# Designing a minibinder against a CoA-binding protein

The target is a CoA-binding protein from the Terrabacteria group.

Target sequence: MLITQNDTALRNLLTSAHVIAVVGHSDRPYRTSYQIAAYLRRVGYKVYPVNPEISSVDGEICYPSLADVPEPIDIVNVFRRSEFLADVVEQAAKVKAKAVWAQLGVESKAAVTAAEVAHLPLIMDACIKVVHRNLIG

Starting binder: SVKELIEEAQRLMNEMRRIVRIMEQLGKKDPALVKELKKKFLRVRSIMIELQESGEESEELIQLQTDFFILQQEIKKNYLQDIDYFNQ

The two are predicted to dock like this:
Amino acid sequence: MLITQNDTALRNLLTSAHVIAVVGHSDRPYRTSYQIAAYLRRVGYKVYPVNPEISSVDGEICYPSLADVPEPIDIVNVFRRSEFLADVVEQAAKVKAKAVWAQLGVESKAAVTAAEVAHLPLIMDACIKVVHRNLIG
Amino acid sequence: SVKELIEEAQRLMNEMRRIVRIMEQLGKKDPALVKELKKKFLRVRSIMIELQESGEESEELIQLQTDFFILQQEIKKNYLQDIDYFNQ
């Protein structure tokens, strides 16, 4: 289920969430996924890096999949190319995440369909840091 | 440069606002103007992604990000959202 232009729904999601899984988290400090994850930790979220291509981020475990994250996930924050987003939505639904949040430049029609089938809230093409700063900060 | 990217994004966003005003005055969503609006939107988004990767936290960039967030919501709701998702 696609969420767009609903400040109340976005604010409620961001204030009620605690655990965020960052899919496509980089281990390099200059990459956007690393910097956004650092912001999320700074403002109080528990962040789990998820990336099958790396084993650790700053000495912490990086999980190979959403299924490997050791606690329930509120938001799946996605830094993957748009062509992978529908698969991430399906995996997020399998682990009963409360929402998927795809970053700026990440969007697909297939992901909208997957989210509708799974009854899973989906935000696309929006930077979670910018939205959080605008609505919460 | 970061400054040049910010200035290009600001100019493009002003052009996008002008296109919106033209369509509002016409009372219709002209296909050619919607196509131009989408083209400019995609360039601005590309610039915003690049600026995020720069790691800058200047007041000017923060304001640009806020302006784009607001403009993006309006444009997607009224001009691009329906086209992008209903033309699957």

All structures and binding effects described here are computed, not measured.

## 1. Arg45 to His and Glu53 to Tyr

In the binder's second helix, Arg45 rests against the target's Leu104 and Gly105 and forms salt bridges with Glu107 and Asp125, while Glu53 grazes its Tyr30 and Thr32. What do His45 and Tyr53 do together?

Result: Predicted binding is about unchanged, so the starting design stays. His45 gives up the salt bridges but hydrogen-bonds to the target's Asp125, and Tyr53 lies against its Thr32. Gains and losses may cancel.

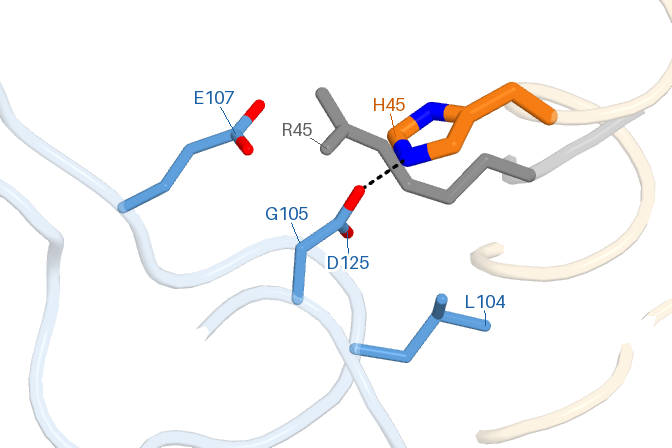
Arg45 to His near the target's Leu104, Glu107 and Asp125, with the old side chain gray, the new one orange and target residues blue. The close-ups each come from a single predicted structure, whose polar contacts are dashed; the discussion ignores those that don't recur across predictions.

## 2. Asn87 to Asp

Asn87, in the binder's fourth helix, has no steady target contact. Does a negative charge here matter?

Result: This is a better predicted binder and becomes the best design so far. Asp87 brushes the target's Lys109, which the binder's Ile83 now also contacts. Charge attraction may draw this helix closer.

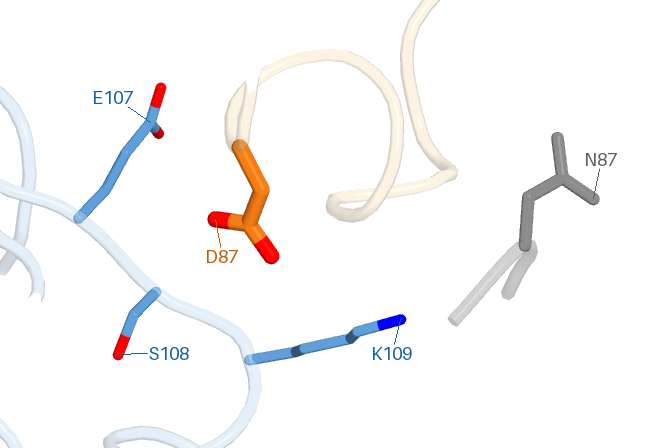
Asn87 to Asp near the target's Lys109, with the old binder laid onto the new pose.

## 3. Ile49 to Leu

The binder's Ile49, in the second helix, sits against the target's Leu104. What happens with its isomer, leucine?

Result: The design is a far poorer predicted binder, with no reliable placement on the target. Leucine branches farther from the backbone, so this contact may depend on shape as well as hydrophobicity.

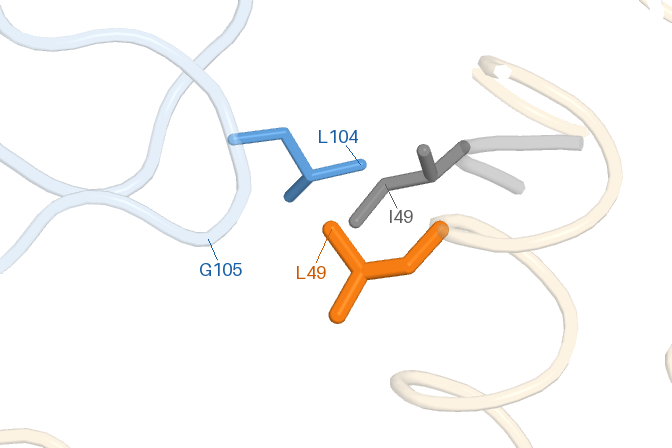
Ile49 to Leu beside the target's Leu104 and Gly105.

## 4. Ile83 to Leu

In the binder's fourth helix, Ile83 touches the target's Ser108 and Lys109. How does the same substitution fare here?

Result: It makes a comparable predicted binder and is not kept. Leu83 still meets the target's Lys109, suggesting that either shape serves.

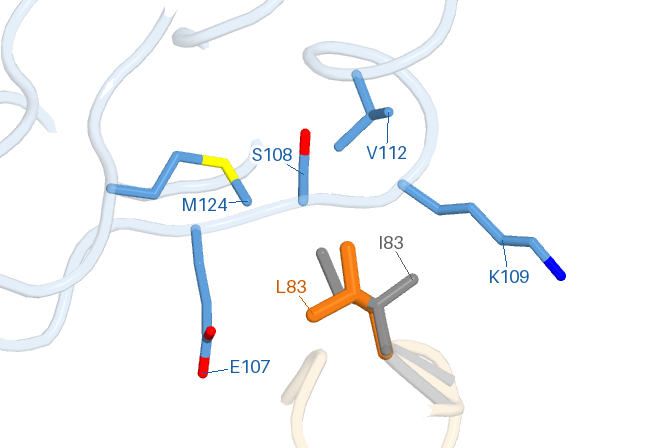
Ile83 to Leu near the target's Ser108 and Lys109.

## 5. Phe69 to Trp

The binder's Phe69, in the third helix, leans on the target's Val131. What does a larger ring do?

Result: A better predicted binder emerges, and Trp69 joins Asp87 in the best design so far. It reaches the target's Thr4, Leu10 and Ala126 as well as Val131, probably filling a mostly nonpolar hollow more completely.

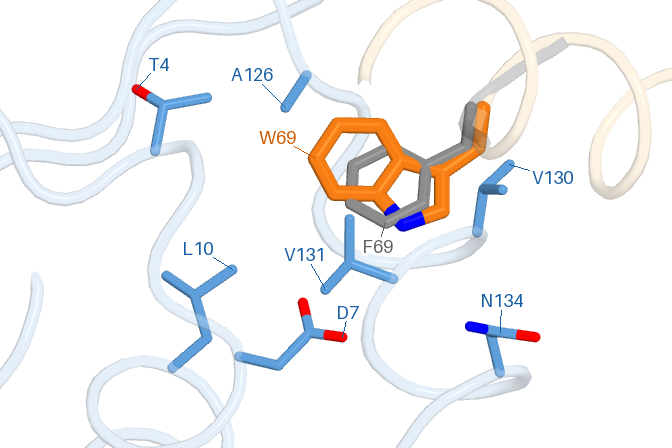
Phe69 to Trp among the target's Thr4, Leu10, Ala126 and Val131.

## 6. Gln72 to Tyr

From the binder's third helix, Gln72 hydrogen-bonds to both backbone and side chain of the target's Asp125. Can tyrosine take its place?

Result: This is a much poorer predicted binder, lacking a dependable pose. A rigid ring probably cannot reproduce the amide's paired hydrogen bonds.

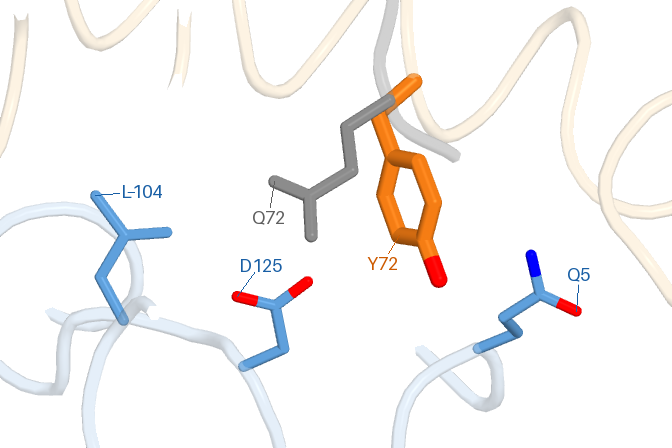
Gln72 to Tyr near the target's Asp125, with the variant laid onto the earlier design's pose.

## 7. Gln72 to Arg and Gln88 to Arg

The binder's Gln72 holds the target's Asp125, and its terminal Gln88 touches the target's Ser82. What if both become arginine?

Result: The pair gives a poorer predicted binder. Arg72 keeps the backbone hydrogen bond and forms a salt bridge with the target's Asp125, while Arg88 only skims its Glu107. However, the binder's Trp69 trades the target's Thr4 for Asn134, and Ile83 leaves the target's Lys109. Either substitution could be responsible.

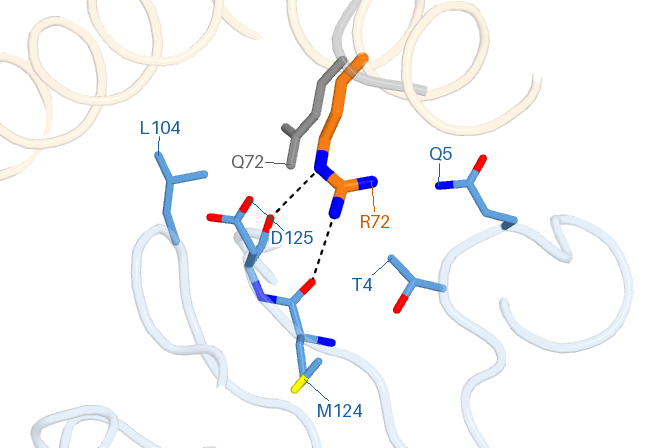
Gln72 to Arg near the target's Leu104 and Asp125.

## 8. Ile49 to Val

Valine branches like isoleucine but is one carbon smaller. How does it serve in place of the binder's Ile49, against the target's Leu104?

Result: Valine makes a poorer predicted binder. It still meets the target's Leu104, perhaps less snugly. Farther off, the binder's Ile83 and Phe86 lose the target's Lys109 and Glu107 respectively, though Tyr85 gains its Met124.

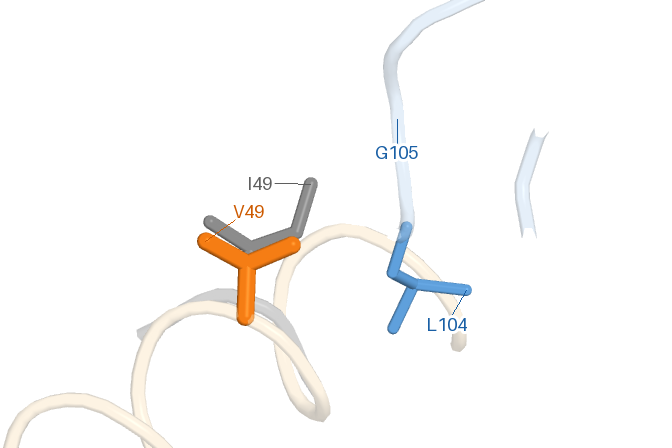
Ile49 to Val beside the target's Leu104 and Gly105.

## 9. Phe68 to Ile

Phe68, in the binder's third helix, only grazes the target's Leu104. What follows from replacing its ring with isoleucine?

Result: The design is a far poorer predicted binder and finds no trustworthy pose. So light a contact does not explain this; the ring may support the binder's own helix packing.

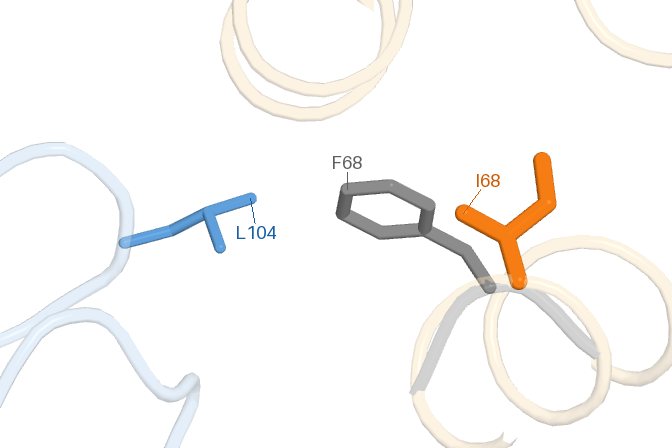
Phe68 to Ile near the target's Leu104, with the variant laid onto the earlier design's pose.

## 10. Glu53 to Trp

In the best design so far, Glu53 hydrogen-bonds to the target's Thr32. How does tryptophan compare?

Result: It yields a much poorer predicted binder. Trp53 lies against the target's Thr32 without that bond. The binder's Arg45 loses the target's Leu104 and Gly105, and its Gln52 swaps the target's Cys127 for hydrogen bonds to Thr32 and Leu104. Design 1 tolerated Tyr53 alongside His45, so the trouble may be tryptophan's greater bulk shifting the helix.

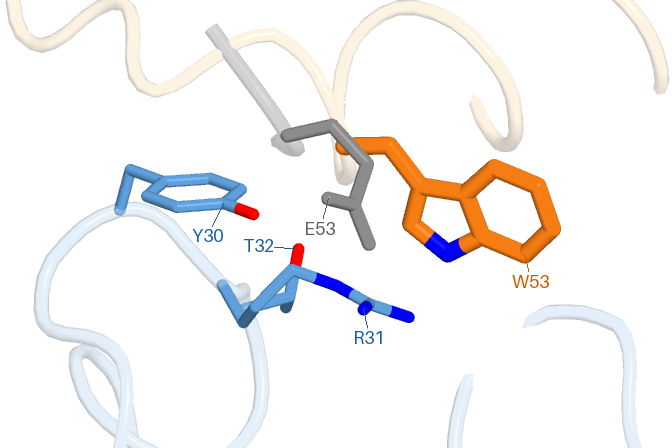
Glu53 to Trp near the target's Tyr30, Arg31 and Thr32.

## 11. Phe68 to Leu

Can leucine stand in for the binder's Phe68, at its light contact with the target's Leu104?

Result: This too is a far poorer predicted binder, with no settled placement. Both aliphatic replacements fare badly, suggesting a structural need for the ring.

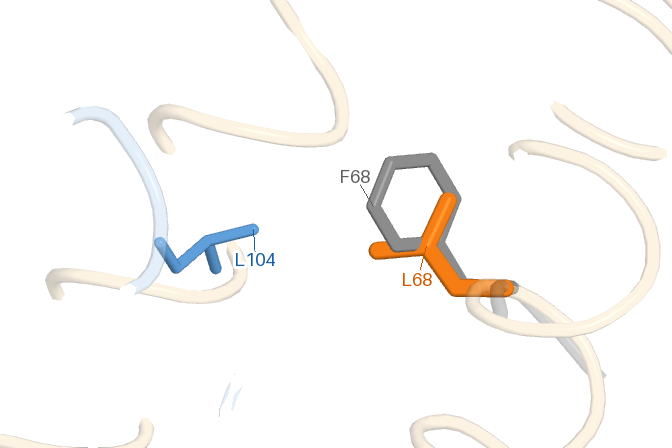
Phe68 to Leu near the target's Leu104.

## 12. Gln72 to Met

Methionine is flexible like glutamine, but nonpolar. What does it do where the binder's Gln72 hydrogen-bonds to the target's Asp125?

Result: The outcome is a poorer predicted binder. Met72 rests on the target's Leu104 and Asp125 without hydrogen bonding. Taken with the tyrosine and arginine designs, this suggests that glutamine's combination of size and polarity suits the site.

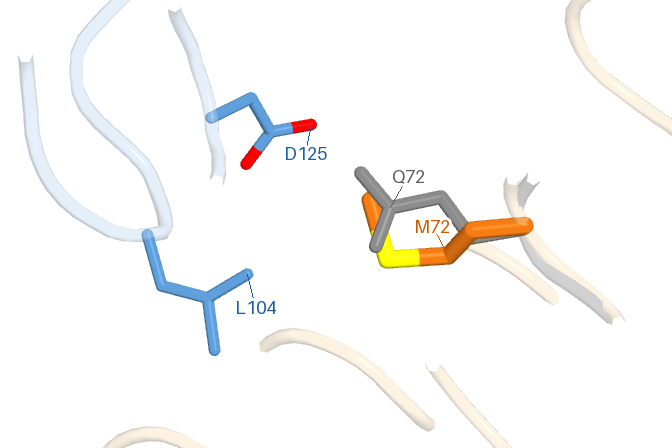
Gln72 to Met beside the target's Leu104 and Asp125.

## 13. Thr66 to Ser and Phe86 to Leu

The binder's Thr66, in the third helix, brushes the target's Val130 and Asn134, and Phe86, in the fourth, lies against its Glu107. What do two smaller side chains change?

Result: Together they make a better predicted binder, and both are carried forward. Ser66 hydrogen-bonds to the target's Asn134, and Leu86 touches its Glu107 and Ser108. Less bulk may allow a closer fit, but neither substitution can be credited alone.

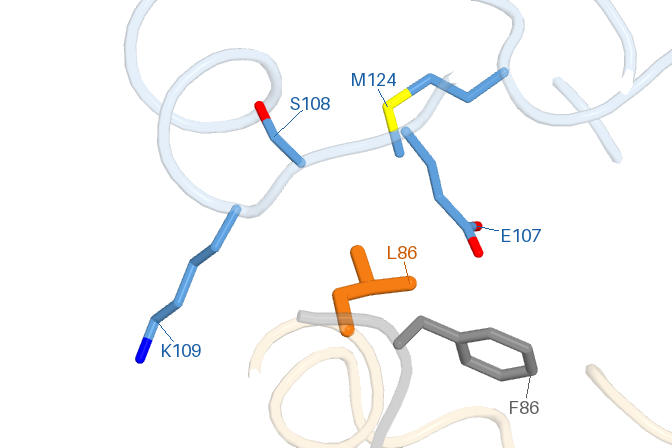
Phe86 to Leu near the target's Glu107 and Ser108.

## 14. Asp82 to Asn

Asp82, in a binder loop, has no lasting target contact. Does removing its charge matter?

Result: The design is neither a better nor a poorer predicted binder, and Asp82 stays. Asn82 also makes no steady contact, which probably explains the indifference.

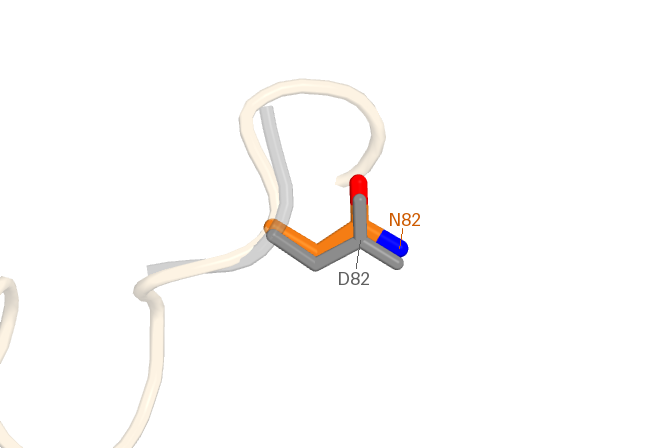
Asp82 to Asn, with no target residue close enough to draw.

## 15. Ile49 to Ala

What happens when the binder's Ile49, against the target's Leu104, is trimmed to a methyl group?

Result: Alanine gives a poorer predicted binder, although the binder's Glu53 gains a salt bridge with the target's Arg31. Ala49 scarcely reaches the target's Leu104. Since leucine and valine also fall short, both size and branching appear to matter.

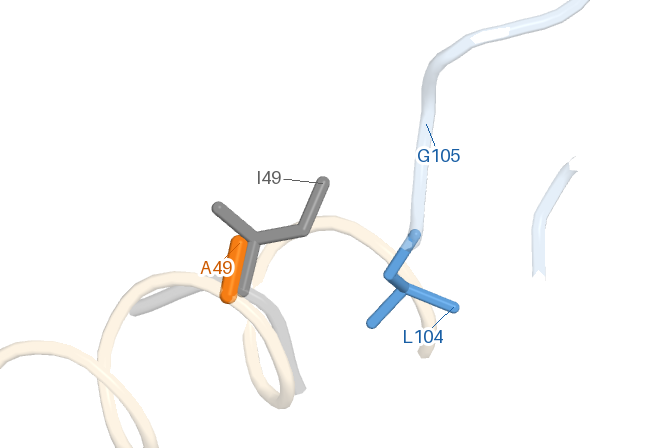
Ile49 to Ala beside the target's Leu104 and Gly105.

## 16. Phe41 to Gly and Arg45 to Ile

In the binder's second helix, Phe41 grazes the target's Asp125, while Arg45 pairs with its Glu107 and Asp125 and rests on Leu104 and Gly105. How do Gly41 and Ile45 fare?

Result: They make a far poorer predicted binder, with no credible pose. Isoleucine cannot form salt bridges, and glycine removes a ring and tends to destabilize helices. Either or both may be the cause.

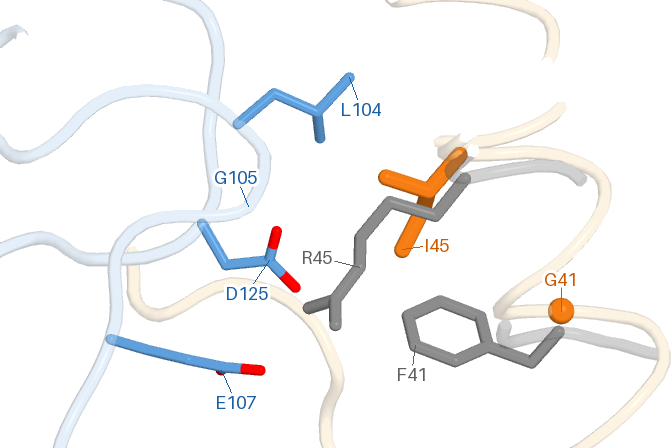
Arg45 to Ile and Phe41 to Gly near the target's Glu107 and Asp125, with the variant laid onto the earlier design's pose.

## The best design and what this target wants

Design 13 is the best overall, carrying Ser66, Trp69, Leu86 and Asp87. It is a far better predicted binder than the start, with a confidently modelled interface.

Final sequence: SVKELIEEAQRLMNEMRRIVRIMEQLGKKDPALVKELKKKFLRVRSIMIELQESGEESEELIQLQSDFWILQQEIKKNYLQDIDYLDQ

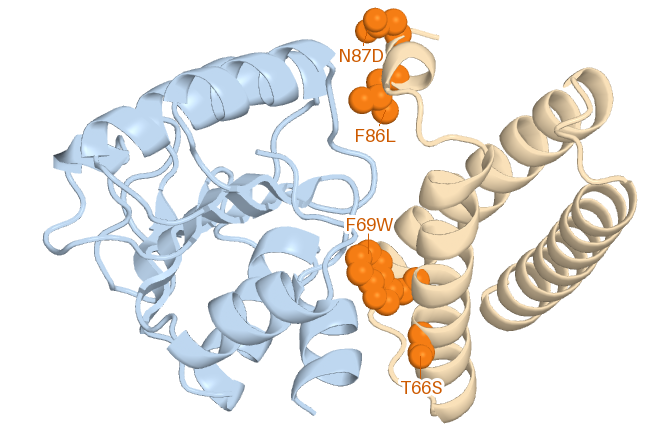
The final complex, with the target pale blue, the binder pale orange and side chains that differ from the start as orange spheres.

The predictions favor a binder that surrounds the target's Asp125 and Glu107 with polar partners: Gln72 for hydrogen bonds to the former, and Arg45 and Lys76 for salt bridges to both. They favor well-fitted nonpolar side chains nearby, with Ile49 on the target's Leu104 and Trp69 among its Thr4, Leu10, Ala126 and Val131.

At the edges, the models favor an acidic residue at binder position 87, which ends up in a salt bridge with the target's Lys109, and the smaller Ser66 and Leu86 as a pair. The binder's Glu57 and Gln65, never varied, add polar contacts with the target's Lys129 and Arg133.

Binder positions 82 and 83 tolerate the conservative substitutions tried. The predictions argue against reshaping or shrinking Ile49, replacing Gln72, putting tryptophan at 53, removing Phe41 and Arg45 together, or giving up the ring of Phe68, however little it touches the target.